Scientist: Exposed strand edges need hydrogen-bond partners, while the greasy side chains beside them need cover from water. How does a minibinder supply both on ribitol 2-dehydrogenase from Enterobacteriaceae?

The target is: MRQNPALAGAKVVLIDREGEKLNKIVAELGENAFALQVDLMQGEQVDNILAGILKLAGGLDIFHANAGAYIGGPVAEGDPDVWDRVLHLNTNAAFRCVRSVLPHLIAQKSGDIIFTSSIAGVVPVIWEPIYTASKFAVQAFVHTPAVRCRSTACASARSCLARW

The starting 70-residue binder is: QRDRFTFTVVISVGEDGRPDLEVTVAGEVTDEPASAIAYAEEFVEAVQRARREAGLSPDLTFAFVFPSRQ

In silico complex, binder last:
Amino acid sequence: MRQNPALAGAKVVLIDREGEKLNKIVAELGENAFALQVDLMQGEQVDNILAGILKLAGGLDIFHANAGAYIGGPVAEGDPDVWDRVLHLNTNAAFRCVRSVLPHLIAQKSGDIIFTSSIAGVVPVIWEPIYTASKFAVQAFVHTPAVRCRSTACASARSCLARW
Amino acid sequence: QRDRFTFTVVISVGEDGRPDLEVTVAGEVTDEPASAIAYAEEFVEAVQRARREAGLSPDLTFAFVFPSRQ
């Protein structure tokens, strides 16, 4: 078991539905890493995500909704049942996580919720309409409930991370 | 081979308790899933470094959500 000196003092809760795989990953990261099994397709589990985090780590400062499912290919050949799952995971589940976590950060008067979003500029011949739609929905969601973006001084990625 | 650009959307809650939004360009994404742990470690290290440079405590609690792959 190894600790990275840069991670000393930080607590990290890793959240995924694959509990046993998650437990193995956490064991490799050391004693400040915790595993929380959540199936994001199950709304009640998402509703309890904050309580799980607090029980394991005692607090929360940064909630990172890292990545969703990807789906590409021609629309005419797509499987709508797969699209339904991708859209739910990338949008509904993410929004429900925000609903579960944001009130805690508001009461705490500190913290951040972070989404990784993508405008895929893959090769020109690759089309990803469902995935792209899901990422636009995430952007629309976060823009709507928050106040205006800060100035262009935050265009440097590193300056935006300075508060955390 | 494949070029992807990501950007980070941040909902920040400060001392006034009001959520605020920032959007940054995070750069090109080169690899997926096998790097999830490495991504989390690099993210934590980057945040800790930035906070130390700003004179703030690097001792934060992070939660990372990794959705299952289908």

Colleague: It begins by pairing strands with the target's and laying a helix alongside. Every structure and outcome here is a computed prediction, untested by experiment.

Scientist: What happens with E to R at position 45 and L to P at position 60?

Colleague: The design ranks worse. On the helix, R45 keeps the contact with target A6. The loop proline loses a backbone hydrogen bond to target K11, a possible cause, though neither mutation is tested alone.

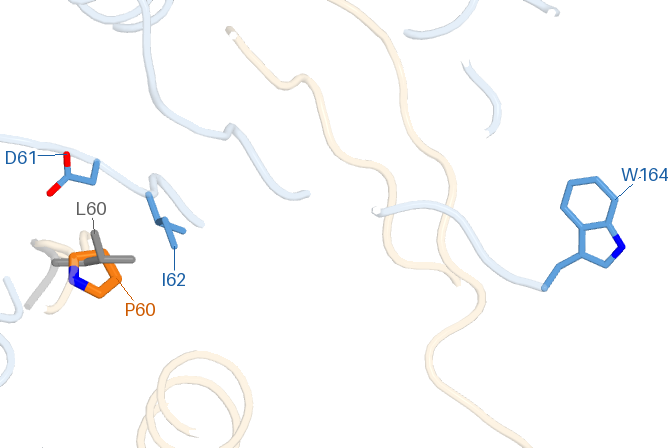
L to P at position 60 near target D61 and I62, with the old side chain gray, the new orange and target residues blue. Only one of the repeated predictions is pictured each time, with dashes for its possible hydrogen bonds; a bond that most other predictions lack is treated as absent in the text.

Scientist: And E to Y at position 15 with E to L at position 22?

Colleague: Predicted affinity is essentially unchanged. Either residue at loop position 15 only grazes target K109, and strand position 22 gives up a marginal contact with target C154.

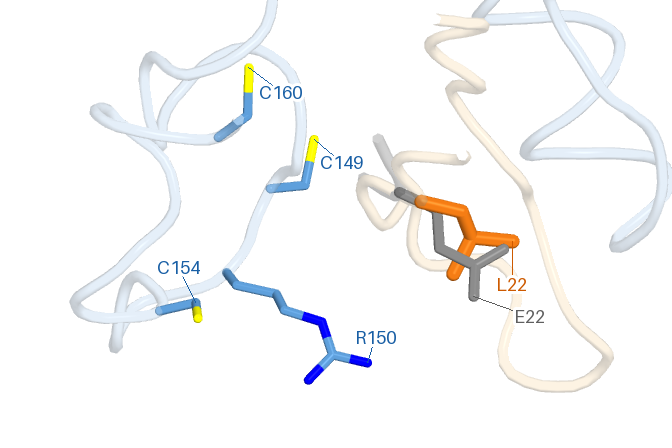
E to L at position 22, with target R150 and C154.

Scientist: F to A at position 7 and D to R at position 20?

Colleague: The ranking holds about level. A7 keeps the backbone bond to target S117 but loses the ring's packing against S117 through I119, while R20 leaves target R150. Those lost contacts appear dispensable.

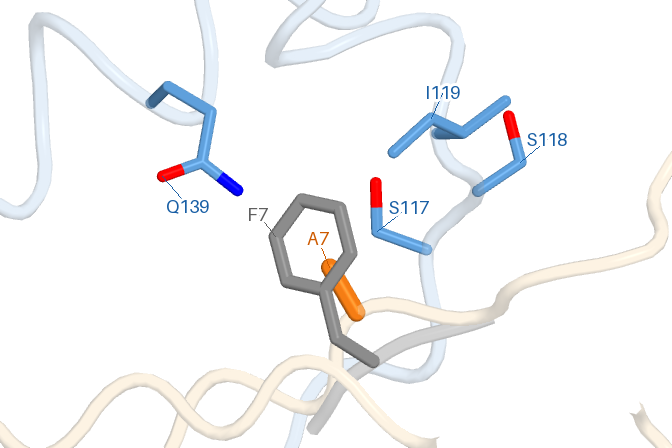
F to A at position 7, with target S117, S118 and I119.

Scientist: What about V to N at position 25, D to R at position 59 and P to A at position 67?

Colleague: Predicted affinity increases, making this the current lead. Where proline only skimmed the surface, binder A67 forms a backbone hydrogen bond to target D16 and nestles against target A67 and L89. Freeing the backbone amide may help, but three loop residues change and the pose shifts. N25 has no lasting contact, and R59 only brushes target G9 and D61.

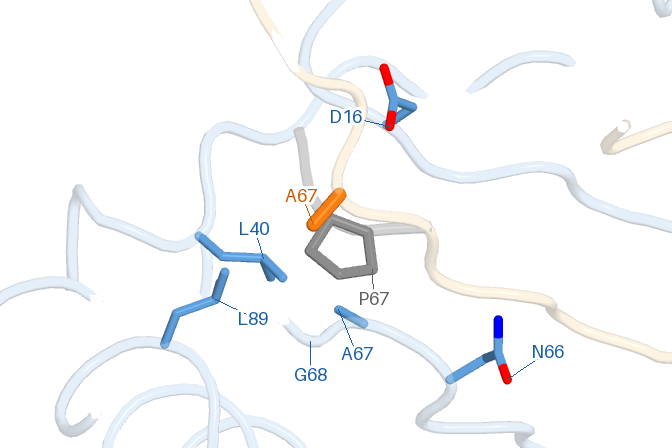
P to A at position 67, with target D16, A67 and L89.

Scientist: From there, E to K at position 15 and P to S at position 19?

Colleague: That is predicted to impair binding. K15 grazes target K109, and S19 gains hydrogen bonds to the target backbone at V147 through C149. However, the binder shifts and loses contacts elsewhere, which may outweigh them.

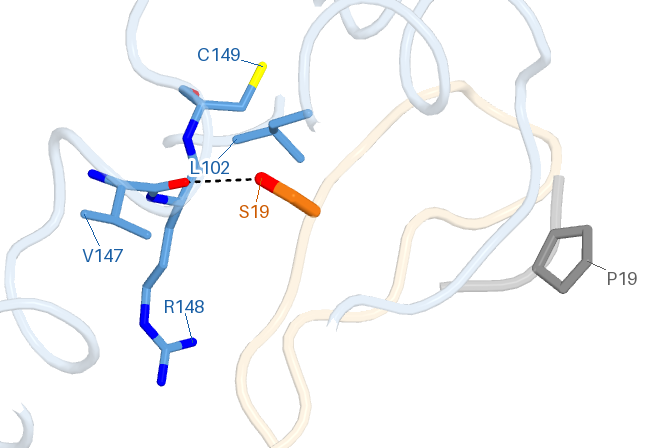
P to S at position 19 near target V147 through C149, with the old binder laid onto the new pose.

Scientist: D to T at position 31 and F to Y at position 66?

Colleague: The modelled interface deteriorates. Loop residue D31 has a salt bridge to target K135 and a hydrogen bond to Y131, and neutral threonine keeps neither. Y66 preserves strand pairing with target I15, so the loop seems the likelier cause.

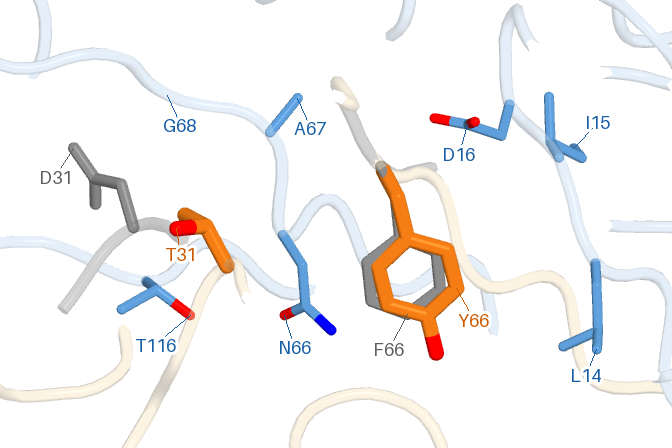
F to Y at position 66 and D to T at position 31, with target I15, D16 and G68.

Scientist: A to Y at position 36 and A to R at position 38?

Colleague: The modelled interface improves, and this becomes the current lead. On the helix, A36 scarcely reaches target I25. Tyrosine lies against target D16, K21 and I25 and hydrogen-bonds to the first two, its ring and hydroxyl suiting a partly greasy, partly charged patch. Position 38 has no stable contact either way, so tyrosine plausibly contributes more.

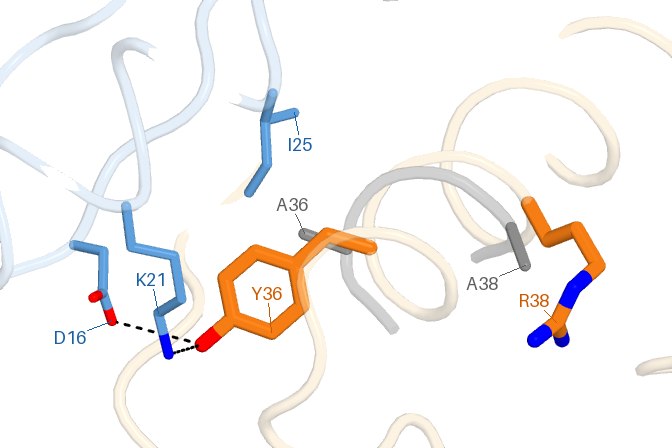
A to Y at position 36 and A to R at position 38, with target D16, K21 and I25.

Scientist: D to Q at position 31, F to R at position 62 and A to S at position 63?

Colleague: Predicted affinity is far lower, and no reliable pose emerges. In the current lead, D31 forms a salt bridge with target K21, while strand residues F62 and A63 cover target A10, I62, I53 and F63. Polar replacements probably suit that hydrophobic surface poorly.

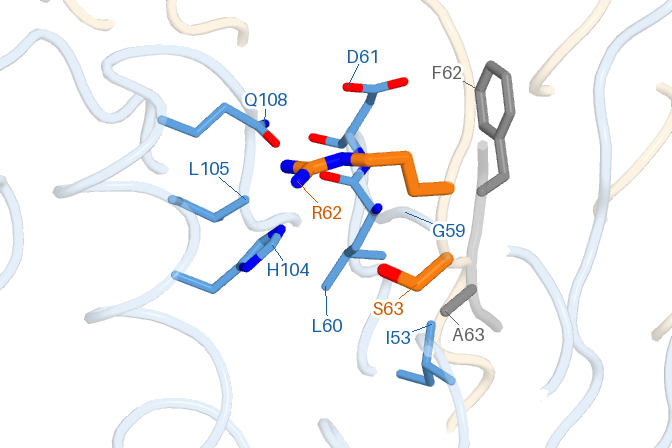
A to S at position 63 and F to R at position 62, laid onto the earlier pose near target I53 and D61.

Scientist: E to R at positions 41 and 53, with L to P at position 60?

Colleague: It ranks about the same, so the current lead stays. On the helix, R41 loses a hydrogen bond to target N4 but still meets L29, and position 53 remains out of contact. This time proline retains the backbone bond to target K11.

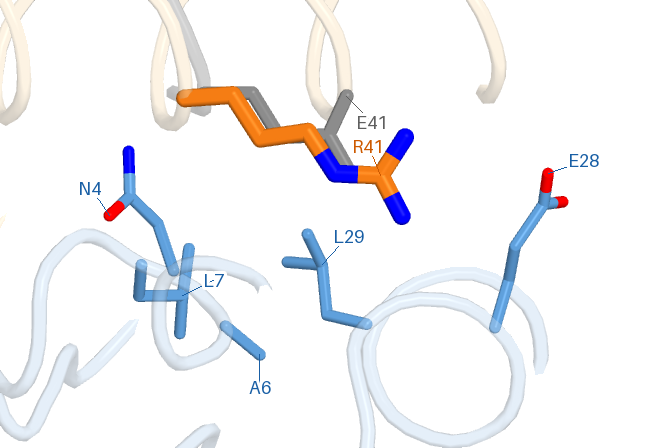
E to R at position 41, with target N4, A6 and L29.

Scientist: N to L at position 25, Y to R at position 36 and L to P at position 60?

Colleague: Predicted affinity decreases sharply. R36 forms a salt bridge with target D16 but abandons K21, whose positive charge may repel it. L25 makes only glancing contacts, and P60 loses a backbone hydrogen bond to target D61. Their shares of the loss cannot be separated.

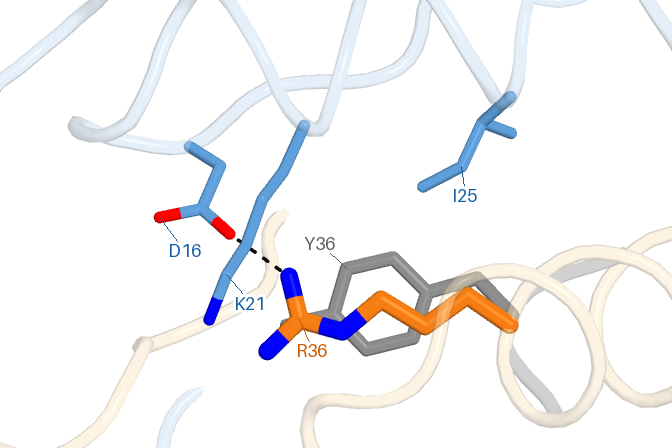
Y to R at position 36, with target D16, K21 and I25.

Scientist: T to S at position 8, again with L to P at position 60?

Colleague: This round ranks far worse. Strand residue S8 gains faint contacts with target I114 and F115, P60 again loses the bond to target D61, and the pose moves. Since the same proline is tolerated alongside R41 and R53, the contacts do not explain so large a drop.

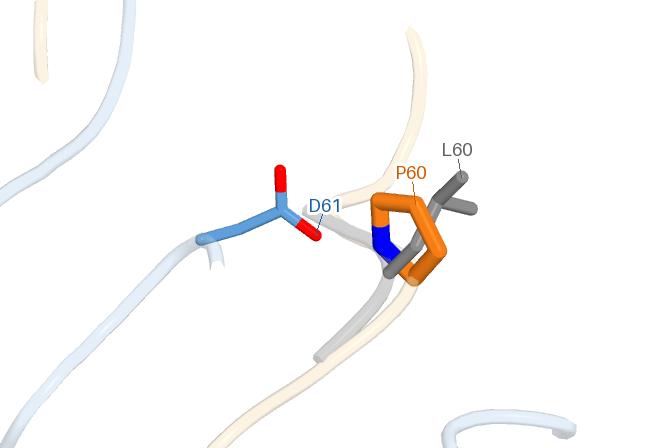
L to P at position 60, beside target D61.

Scientist: N to Q at position 25 and Y to N at position 36?

Colleague: Predicted affinity is lower. Q25 reaches target A157, but N36 loses tyrosine's contacts with target D16, K21 and I25. Asparagine can hydrogen-bond, yet is probably too short to span this patch.

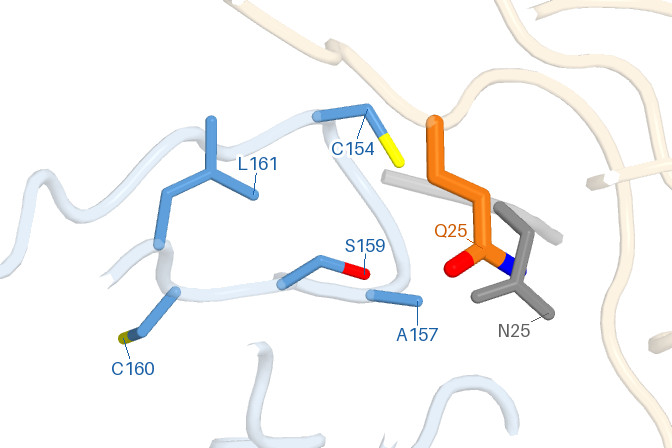
N to Q at position 25, with target A157, C160 and L161.

Scientist: F to K at position 62 and F to I at position 66?

Colleague: The pair is predicted to impair binding severely, leaving the binder's placement uncertain. The original rings cover target A10, I62 and L14, so losing hydrophobic packing along this strand is a reasonable explanation.

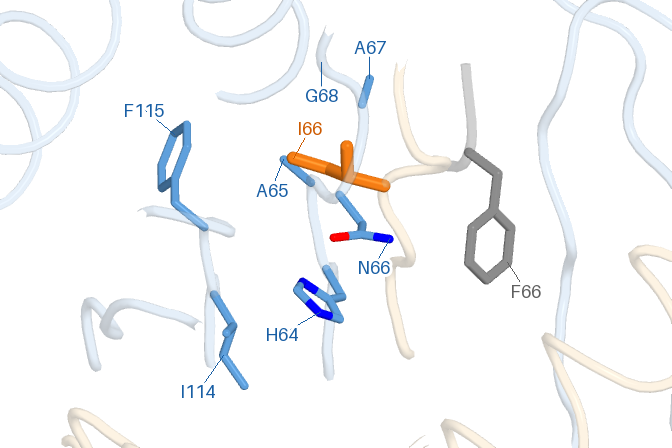
F to I at position 66, laid onto the earlier pose near target H64 through G68.

Scientist: E to D at position 28 and D to H at position 31?

Colleague: The variant ranks worse. D28 loses only a faint contact with target A162, but H31 gives up the salt bridge and backbone hydrogen bond to target K21. Binder Y36 loses that lysine too, suggesting that aspartate helps organize the patch.

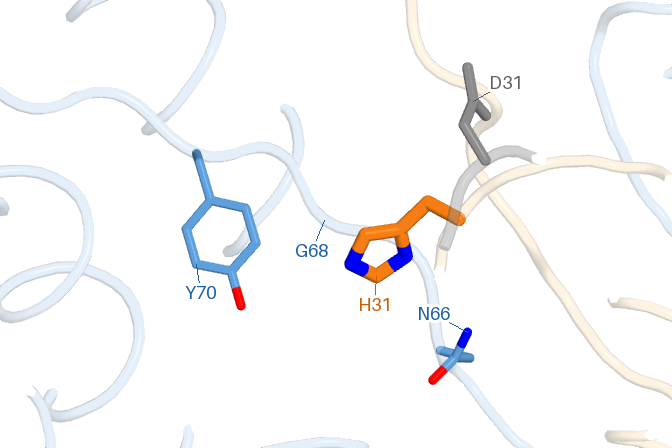
D to H at position 31 near target N66, G68 and Y70, with the old binder laid onto the new pose.

Scientist: V to I at position 29, P to H at position 33 and L to M at position 60?

Colleague: Predicted affinity decreases. I29 still grazes target N66, and M60 keeps the backbone bond to target K11 but not D61. On the helix, H33 retains target I25 but loses K21, while binder Y36 loses its hydrogen bonds. Proline may help seat the helix.

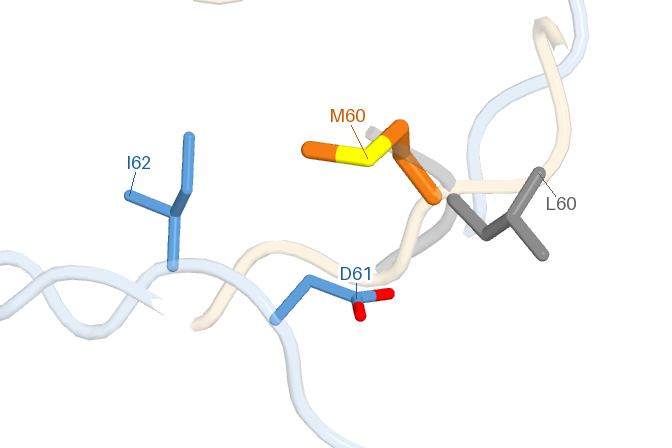
L to M at position 60, with target D61 and I62.

Scientist: P to V at position 19 and F to Y at position 64?

Colleague: This ranks worse, for no reason evident in the contacts. Position 19 stays disengaged, and Y64 preserves both packing against target V12 and H64 and strand pairing with target V13 and I15.

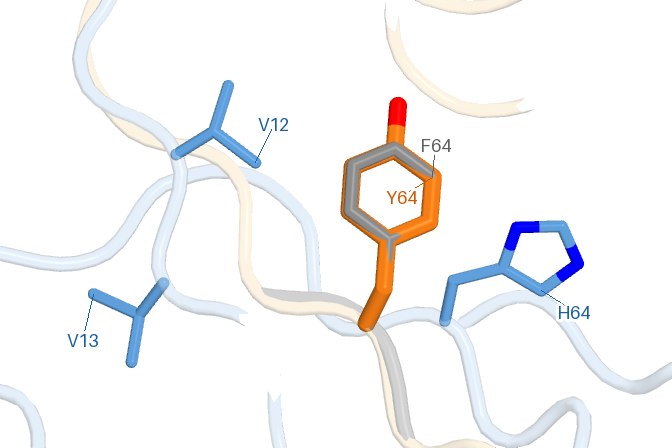
F to Y at position 64, with target V12, V13 and H64.

Scientist: L to M at position 21 and Y to N at position 39?

Colleague: The modelled interface deteriorates greatly. Strand position 21 trades target D112 for V142 and H143 as the pose shifts. On the helix, Y39 hydrogen-bonds to target H64 and rests against H64 and N66, whereas asparagine holds neither, probably for lack of reach.

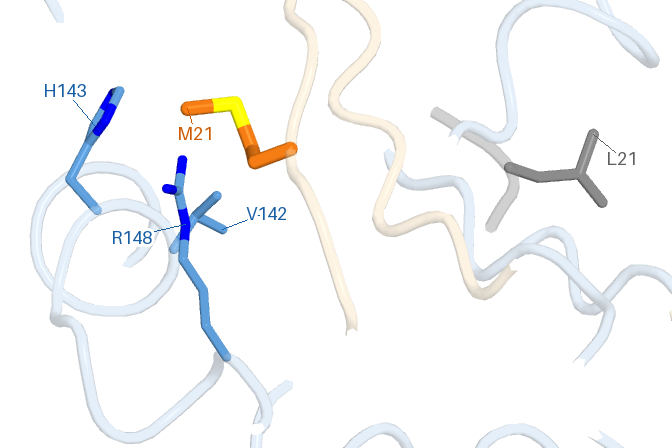
L to M at position 21 near target V142 and H143, with the old binder laid onto the new pose.

Scientist: T to Q at position 24 and F to V at position 66?

Colleague: Predicted affinity is much lower. Strand position 24 loses a slight contact with target S159. V66 stays paired with target I15 but exchanges L14 for D16, and binder Y36 loses its hold on that aspartate. Backbone pairing alone seems insufficient here.

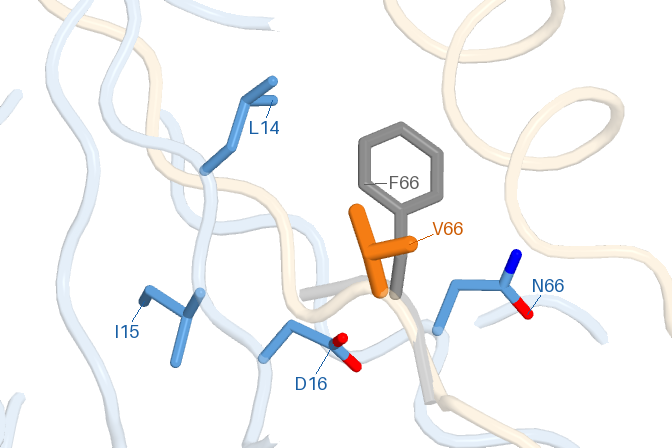
F to V at position 66, with target L14, I15 and D16.

Scientist: Which design ranks best overall?

Colleague: The one from round seven, which ranks far better than the start and has a confidently predicted interface. It carries N25, R59 and A67 from round four, plus Y36 and R38.

Its sequence is: QRDRFTFTVVISVGEDGRPDLEVTNAGEVTDEPASYIRYAEEFVEAVQRARREAGLSPRLTFAFVFASRQ

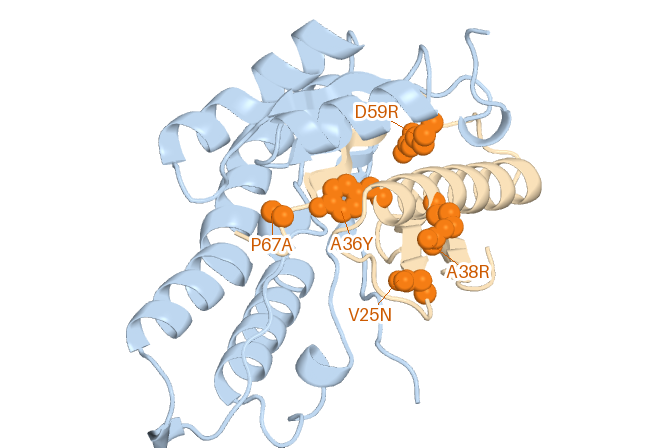
The final complex, with the target pale blue, the binder pale orange and side chains differing from the start as orange spheres.

Scientist: So what does this target want from a binder?

Colleague: The predictions favor a binder strand at positions 61 to 66 paired between two target strands, with phenylalanines at 62, 64 and 66, small nonpolar A63, and alanine following at 67. On the helix they favor tyrosines at 36 and 39, which combine packing with hydrogen bonding, while acidic D31 and compact P33 engage target K21.

Because the mutations come in groups, these individual preferences are inferences. Still, the predictions argue against charged or smaller replacements for the strand's rings, against removing the negative charge at 31, and against trading the helix tyrosines for short amides or, at 36, arginine.